Minibinder substitutions against a PASTA domain-containing protein

The target was a PASTA domain-containing protein from Clostridia.

Target sequence: MSEVLPYLEAQKDNVKEEDEKKDVEVPNIEGLTIEEAKKKLKKINLDLEIENEKDIVNTDIITRQIPKSGIKVKEGTKIMANV

Starting minibinder: NEEEPEANITVEQAIDTIRDIIEIVLDIIRRNGGNLSRRTRRFIRRALAIAIRLYRIVRRKLAAA

Computed backbone of the complex, before any changes:
């Protein structure tokens, strides 16, 4: 346990480097459902903000995103989208 | 800063993004006939703030070139 556990803690220290706001490339979410877009963005530590969130459903299709795919942003950035 | 693209954006990408932001805002205004909820106005304000920051980034990159 002792050898494995300290090794895993070193990996967690590397995870703490993510708190330093690394750059991530914005993926293309246009054409995806809101559910698919949220899942895709969460995998790379981005968030999604939708106009008029209360009147939409997870199966609505994203038509525009801000910023566009390929642009690099800081982790924790909320991608703004319209459906 | 979750709402702004950073200095790793190209001038062309920044200008394209500014244009997209303007188009989204105009589309929202057209759809709602000027009767914008507080939530919709907040969304628009955030989008325009990103455009302004992108414009400043463009100015910095052109000045550095």
């Amino acid at each position: 346990m002792s050898e494995v556990l300290p090794y895993l803690e070193a990996q967690k220290d590397n995870v703490k480097e993510e708190d330093e706001k690394k750059d991530v490339e914005v993926p293309n979410i246009e054409g995806l459902t809101i559910e698919e877009a949220k899942k895709k963005l969460k995998k790379i530590n981005l968030d999604l903000e939708i106009e008029n969130e209360k009147d939409i459903v997870n199966t609505d299709i994203i038509t525009r995103q801000i910023p566009k795919s390929g642009i690099k942003v800081k982790e924790g950035t909320k991608i703004m989208a319209n459906v | 800063n979750e709402e702004e693209p950073e200095a790793n954006i190209t001038v062309e990408q920044a200008i394209d993004t500014i244009r997209d932001i303007i188009e989204i805002v105009l589309d929202i205004i057209r759809r709602n006939g000027g009767n914008l909820s507080r939530r919709t106005r907040r969304f628009i304000r955030r989008a325009l703030a990103i455009a302004i920051r992108l414009y400043r980034i463009v100015r910095r990159k052109l000045a550095a070139a």

All structures were predicted, and every effect came from comparing modelled interfaces rather than from measurement.

The first variant combined N1S and E23D, and predicted affinity was essentially unchanged. Binder position 1, in the N-terminal loop, had no lasting contact as Asn or Ser. In helix 1, Glu23 had only grazed target Arg64, whereas the shorter Asp23 formed a salt bridge with it. Binder Asn8 meanwhile lost its hydrogen bond to target Asp23, which may have offset any gain. The starting design remained the current lead.

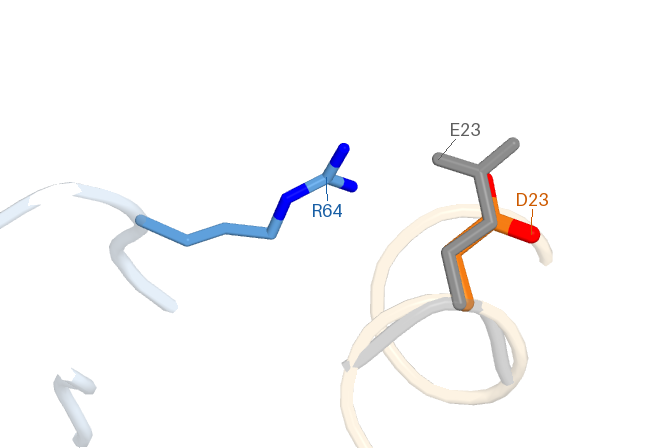
E23D beside target Arg64, with the old binder laid onto the new pose, the old side chain in gray, the new one in orange and the target residue in blue. These views use one predicted model apiece and draw its polar contacts as dashes; the discussion ignores those that don't recur across predictions.

N1S and E23D were then tried together with E6M, and this variant was predicted to bind better. In the binder's N-terminal loop, Glu6 had made no stable contact, but Met6 rested against target Val73. Neither Ser1 nor, this time, binder Asp23 engaged the target. Since those two substitutions had been neutral without it, E6M was the likely source of the gain, plausibly because a flexible nonpolar side chain suits a hydrophobic spot better than a carboxylate does. All three were carried into the current lead.

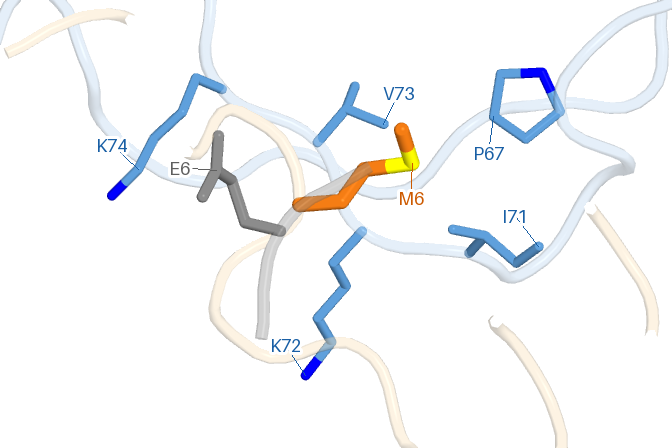
E6M with target Pro67, Ile71, Lys72, Val73 and Lys74.

With I9A, predicted affinity decreased. Ile9, in the same binder loop, had brushed target Ile71, and Ala9 no longer reached it. Binder Met6 picked up a contact with that isoleucine, while binder Asp20 lost its contact with target Lys68. The larger side chain may have helped seat this part of the binder despite its light touch, and Ile9 was retained.

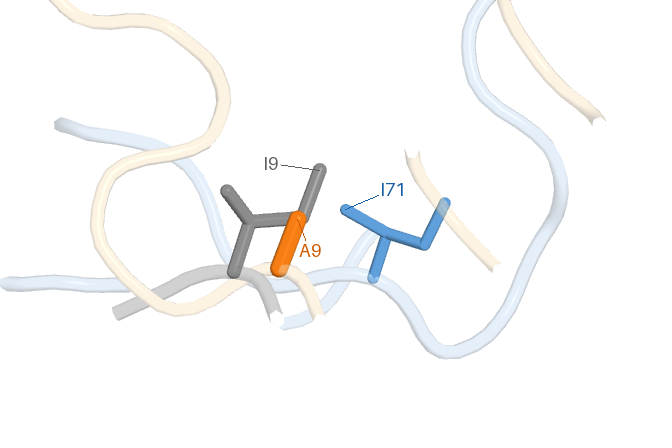
I9A next to target Ile71.

A variant carrying M6H, I28L and R39K was predicted to bind far worse. In the current lead, binder Met6 lay against target Val73, Ile28 of helix 1 against target Glu51, and Arg39 of helix 2 against target Asn52. The variant could not be placed reliably on the target, so its new contacts were unknown. A more polar residue at 6, different branching at 28 or the missing guanidinium at 39 could each have contributed.

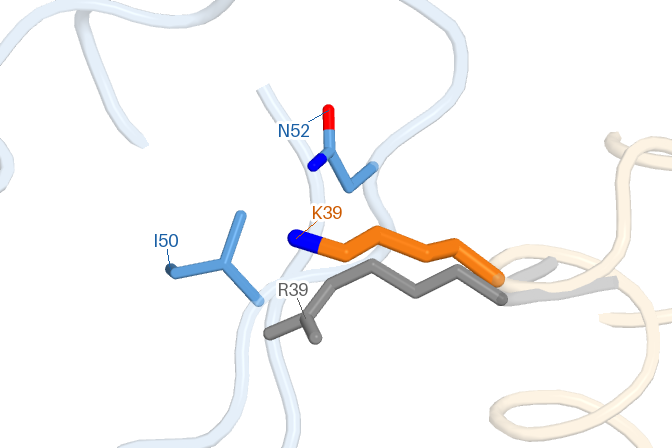
R39K near target Ile50 and Asn52, with the variant laid onto the earlier design's pose.

N32W left predicted affinity about where it was. Asn32, in binder helix 1, had no regular partner, while Trp32 hydrogen-bonded to target Glu51 and leaned on target Glu53. Binder Ser37, through a backbone interaction, and Thr40 also gained hydrogen bonds with that Glu53. These added contacts brought no evident benefit, for reasons the structure did not reveal, and the substitution was not kept.

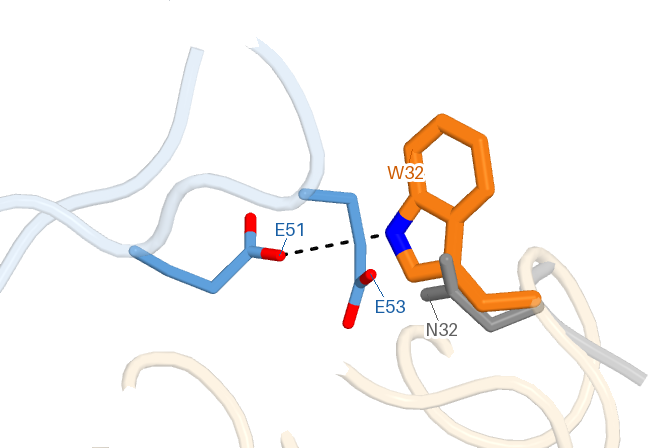
N32W with target Glu51 and Glu53.

Next came T17E, which outperformed the current lead in silico. Thr17 in binder helix 1 had touched only target Pro67. Glu17 extended along target Pro67, Lys68 and Ile71 and hydrogen-bonded to the backbone of Lys68. Glutamate probably suited this site because its methylenes could lie against the surface while its carboxylate reached the main chain. Binder Pro5 also settled onto target Asp23, Lys72 and Val73, although binder Asn8 gave up its hydrogen bond to target Asp23. This variant became the current lead.

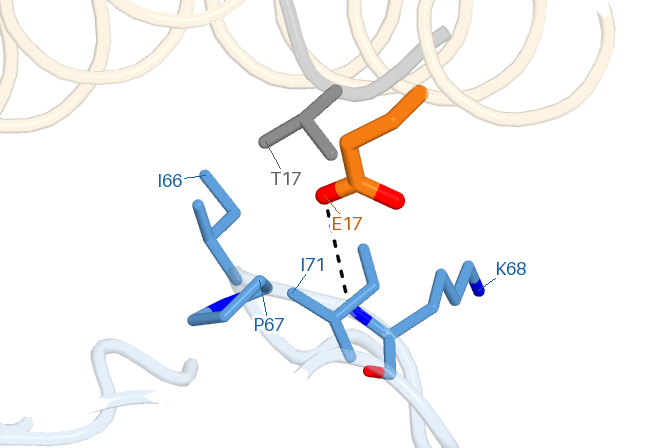
T17E with target Ile66, Pro67, Lys68 and Ile71.

When N8L, E17R and R46M were made together, predicted affinity decreased sharply, and no dependable binding mode emerged. Binder Asn8 had only skimmed target Lys72, but binder Glu17 had held the backbone of target Lys68, and Arg46 in helix 2 had formed a salt bridge with target Glu49 while lying on target Met80. Arginine at 17 reversed the charge near a target lysine, and methionine at 46 could not form a salt bridge. Both were plausible costs, though neither was isolated.

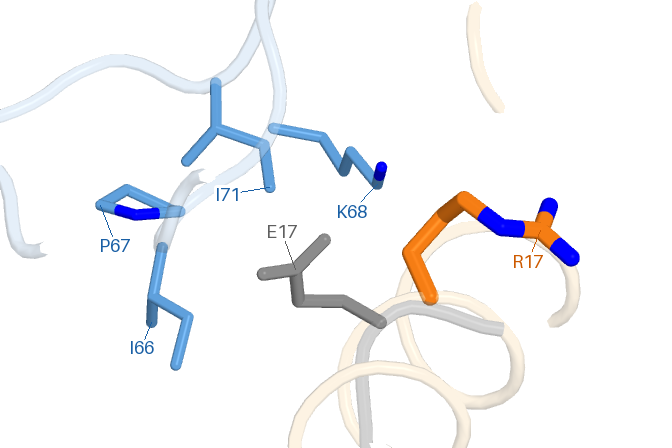
E17R near target Ile66, Pro67, Lys68 and Ile71, with the variant laid onto the earlier design's pose.

E17I on its own underperformed heavily in silico. Binder Ile17 still met target Pro67, but lost glutamate's contacts with target Lys68 and Ile71, including the backbone hydrogen bond. The binder also shifted: its Pro5 left target Asp23 and Lys72, and its Arg31 lost a salt bridge with target Glu51 and came close to the like-charged target Arg64. Isoleucine is branched near the backbone, like the original threonine, and the result suggested that nonpolar bulk could not replace reach and a hydrogen-bond acceptor.

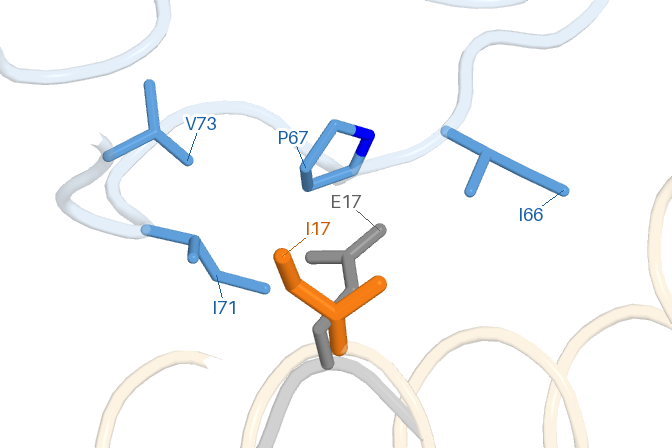
E17I with target Ile66, Pro67, Ile71 and Val73, the old binder laid onto the new pose.

The combination of S1H, I21L and R31Y was predicted to bind much worse. Binder Ser1 had been free of the target, whereas in helix 1 Ile21 had sat against target Ile66 and Arg31 had paired with target Glu51. The variant's placement was too uncertain to show what replaced these contacts. Tyrosine lacks the charge for that salt bridge, and leucine may fit a hydrophobic surface differently from isoleucine, but their effects could not be separated.

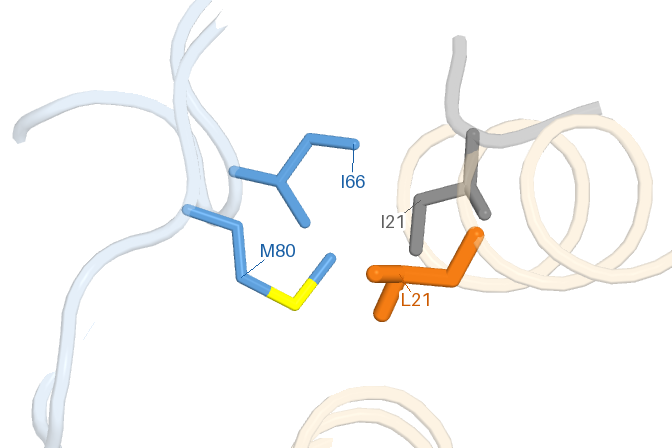
I21L with target Ile66 and Met80.

E2Q, I21Y and I28H together produced a large decrease in predicted affinity, with no well-defined complex. Binder Glu2 had made only glancing contact with target Lys74, while binder Ile21 and Ile28 had rested on target Ile66 and Glu51, respectively. Replacing both aliphatic side chains with more polar rings may have spoiled the fit of helix 1, although no single substitution could be blamed.

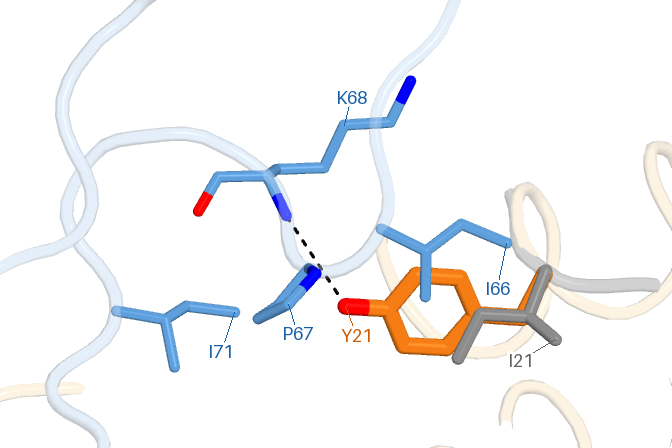
I21Y with target Ile66, Pro67, Lys68 and Ile71.

Pairing M6D with I28H also gave a variant predicted to bind far worse, and its position on the target was unresolved. In the current lead, binder Met6 lay on target Ile71 and binder Ile28 on target Glu51. Aspartate put a short, charged side chain where methionine had earlier done better than glutamate, so a cost there was plausible. I28H had now appeared in two poor variants, but never alone.

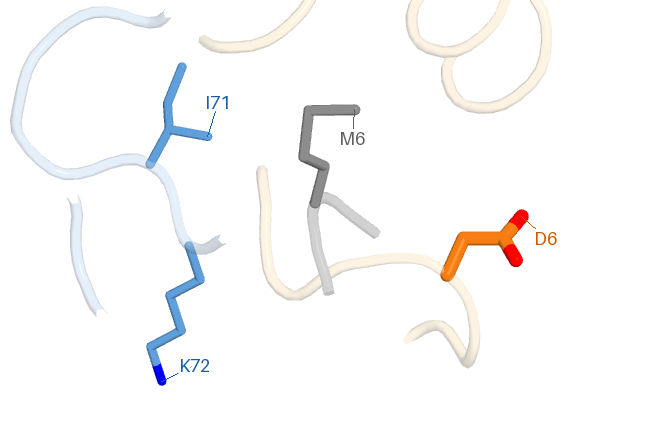
M6D near target Ile71 and Lys72, with the variant laid onto the earlier design's pose.

The single substitution I50H underperformed in silico by a wide margin. Ile50 in binder helix 2 had been in contact with target Met80, and His50 lay against target Ile66 and Pro67 instead. Binder Pro5 lost target Val73 and Lys74, and binder Glu17 lost target Ile71. A new salt bridge between binder Asp20 and target Lys68 did not make up the difference. A polar ring seemed a poor match for this hydrophobic patch, and accommodating it may have loosened contacts farther away.

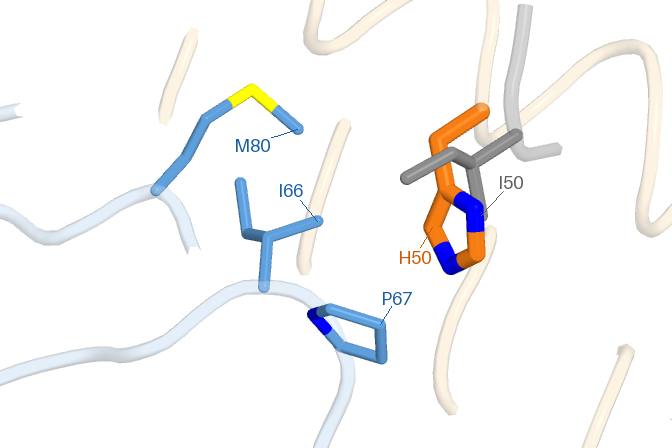
I50H with target Ile66, Pro67 and Met80.

After Y55L, the binder was predicted to bind worse. Neither Tyr55 nor Leu55, in helix 2, made a sustained contact with the target, so direct interactions did not explain the result. Binder Ile50 did lose its contact with target Met80, which hinted that the tyrosine helped hold helix 2 in position. Tyr55 stayed.

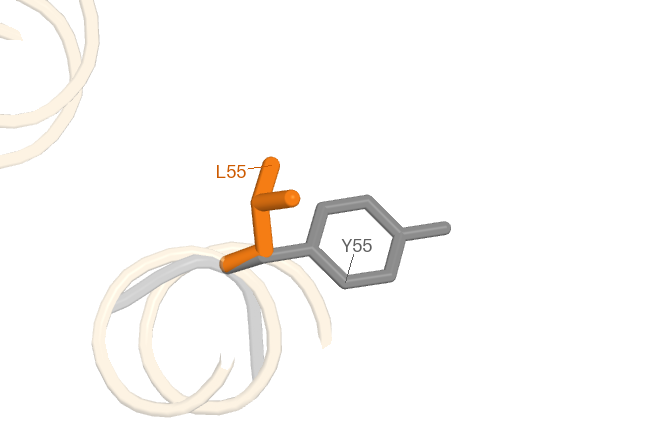
Y55L with the old binder laid onto the new pose and no target residue close enough to be drawn.

P5E caused a steep decrease in predicted affinity. Pro5 in the binder's N-terminal loop had nestled among target Asp23, Lys72, Val73 and Lys74, whereas Glu5 only grazed the first two. The nearby lysines might have seemed good partners for an acid, but no salt bridge appeared. Proline's compact ring probably supplied both a close fit and a stiffer loop, and glutamate may also have been repelled by target Asp23.

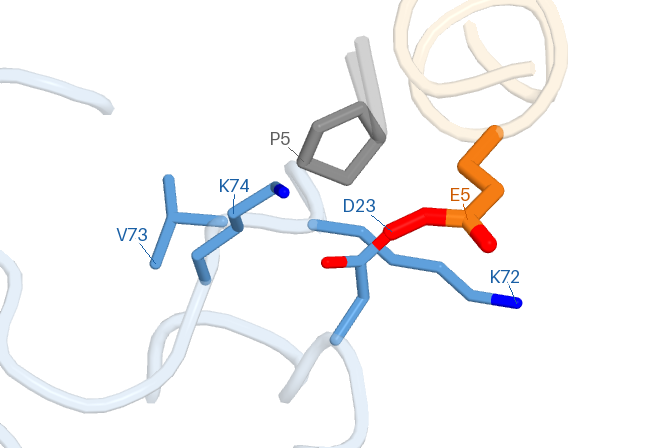
P5E with target Asp23, Lys72, Val73 and Lys74.

A variant with E3D and E17A strongly underperformed the current lead in silico. Binder Asp3 lost the faint contact that Glu3 had made with target Lys74. Binder Ala17 kept target Ile71 but no longer met Pro67 or Lys68, and binder Pro5 came away from target Asp23, Lys72 and Val73. The resemblance to E17I suggested that Glu17 helped keep the N-terminal loop seated, although a contribution from E3D could not be excluded.

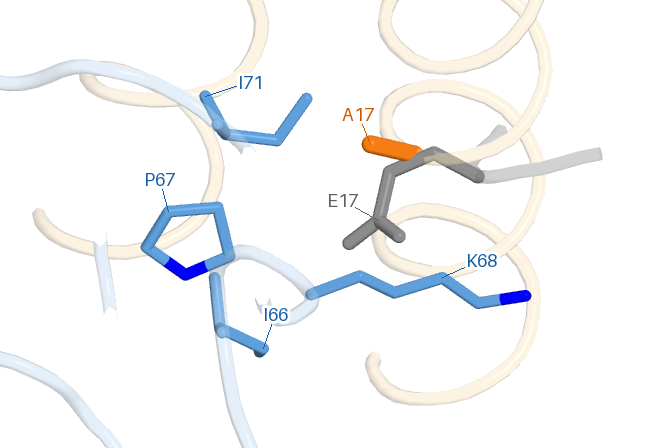
E17A with target Ile66, Pro67, Lys68 and Ile71.

With E2P and R38A, predicted affinity increased. In the binder loop, Glu2 had brushed target Lys74 and Pro2 had no persistent contact, and position 38 in helix 2 engaged the target as neither Arg nor Ala. The contacts therefore did not account for the gain. Proline might have restrained the loop, and alanine is well suited to a helix, but neither was tested alone. Both substitutions entered the current lead.

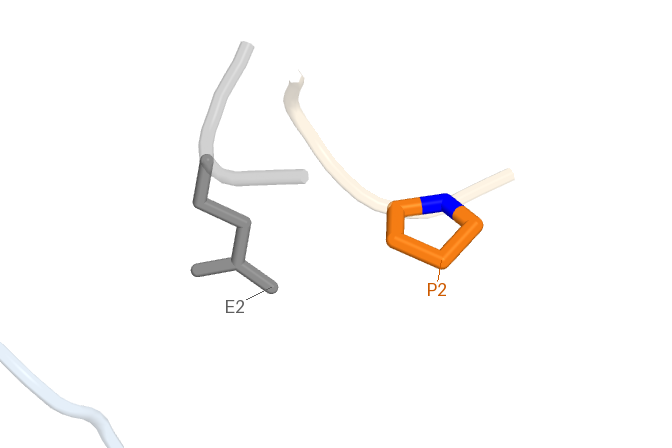
E2P with the old binder laid onto the new pose and no target residue near enough to be drawn.

P5A combined with I50H was predicted to bind far worse than this new lead. Binder Ala5 kept only a light touch on target Lys72, where proline had also covered Asp23, Val73 and Lys74. Binder His50 again exchanged target Met80 for Ile66 and Pro67. The backbone hydrogen bond between binder Met6 and target Lys72 disappeared, as did the contact of binder Glu17 with target Ile71, though binder Arg46 gained a hydrogen bond to the backbone of target Lys78. Because I50H had been very costly alone, the share due to P5A was unclear.

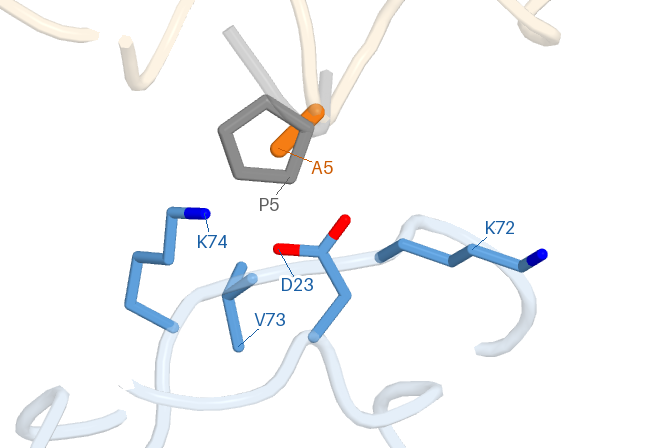
P5A with target Asp23, Lys72, Val73 and Lys74.

P5A was also tried with I21T and D27S, and predicted affinity decreased greatly. Binder Ala5 retained target Val73 and Lys74 but not Asp23 or Lys72. In helix 1, Thr21 still met target Ile66, though with a smaller, more polar side chain, and position 27 had no firm contact before or after. Binder Met6 lost its backbone hydrogen bond with target Lys72, and binder Ile50 left target Met80. Reduced nonpolar contact at positions 5 and 21 was a reasonable but unproven explanation, and the current lead stood.

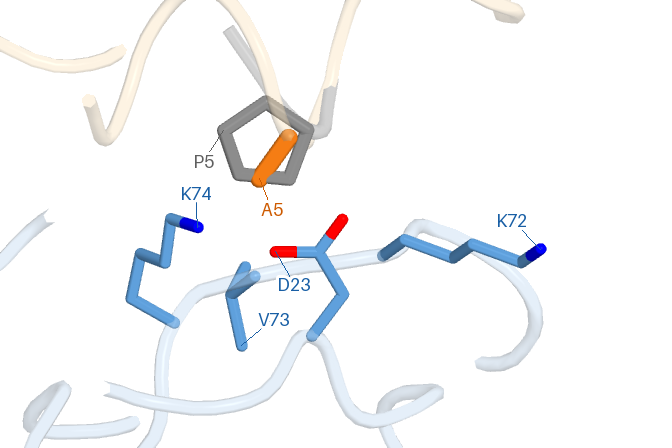
P5A beside target Asp23, Lys72, Val73 and Lys74.

The best design overall was the lead obtained with E2P and R38A. It carried N1S, E2P, E6M, T17E, E23D and R38A, had a confidently modelled interface, and was predicted to bind far better than the starting minibinder.

Final sequence: SPEEPMANITVEQAIDEIRDIIDIVLDIIRRNGGNLSARTRRFIRRALAIAIRLYRIVRRKLAAA

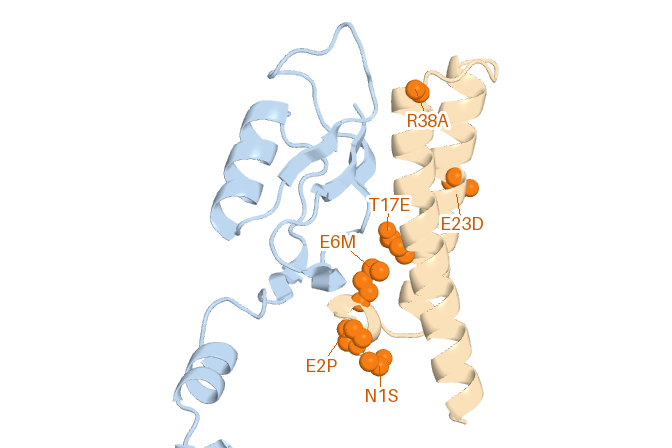
The whole final complex, with the target in pale blue, the binder in pale orange and the side chains that differ from the start as orange spheres.

Taken together, the predictions favored a binder that held the target segment from Pro67 to Lys74 with both its N-terminal loop and helix 1. On the binder, this meant a compact, rigid proline at 5, a nonpolar methionine rather than an acid at 6, and isoleucine rather than alanine at 9, the latter two lying on target Ile71 in the final design. Binder position 17 did best with glutamate, which could both lie along this segment and hydrogen-bond to the backbone of target Lys68.

The favored design also covered target Ile66 with binder Ile21 and Ile24, and target Met80 with binder Phe43, Ala47 and Ile50. Of these hydrophobic residues, only Ile50 was tested alone. Along the target's acidic edge, binder Arg46 and Arg31 formed salt bridges with target Glu49 and Glu51, and binder Ile28 lay against the latter. Binder Arg39 hydrogen-bonded to the adjacent target backbone, and binder Ser37 and Thr40 to target Glu53. Support for these edge positions came only from combined substitutions or from the modelled structure.

The predictions argued against an acid at binder position 5, isoleucine at 17 and histidine at 50, and, less directly, against polar replacements for Met6, Ile21 or Ile28 and against removing the salt-bridging arginines. They also favored keeping binder Tyr55 although it lay outside the interface, and they gave no clear reward for the extra peripheral contacts of a tryptophan at 32.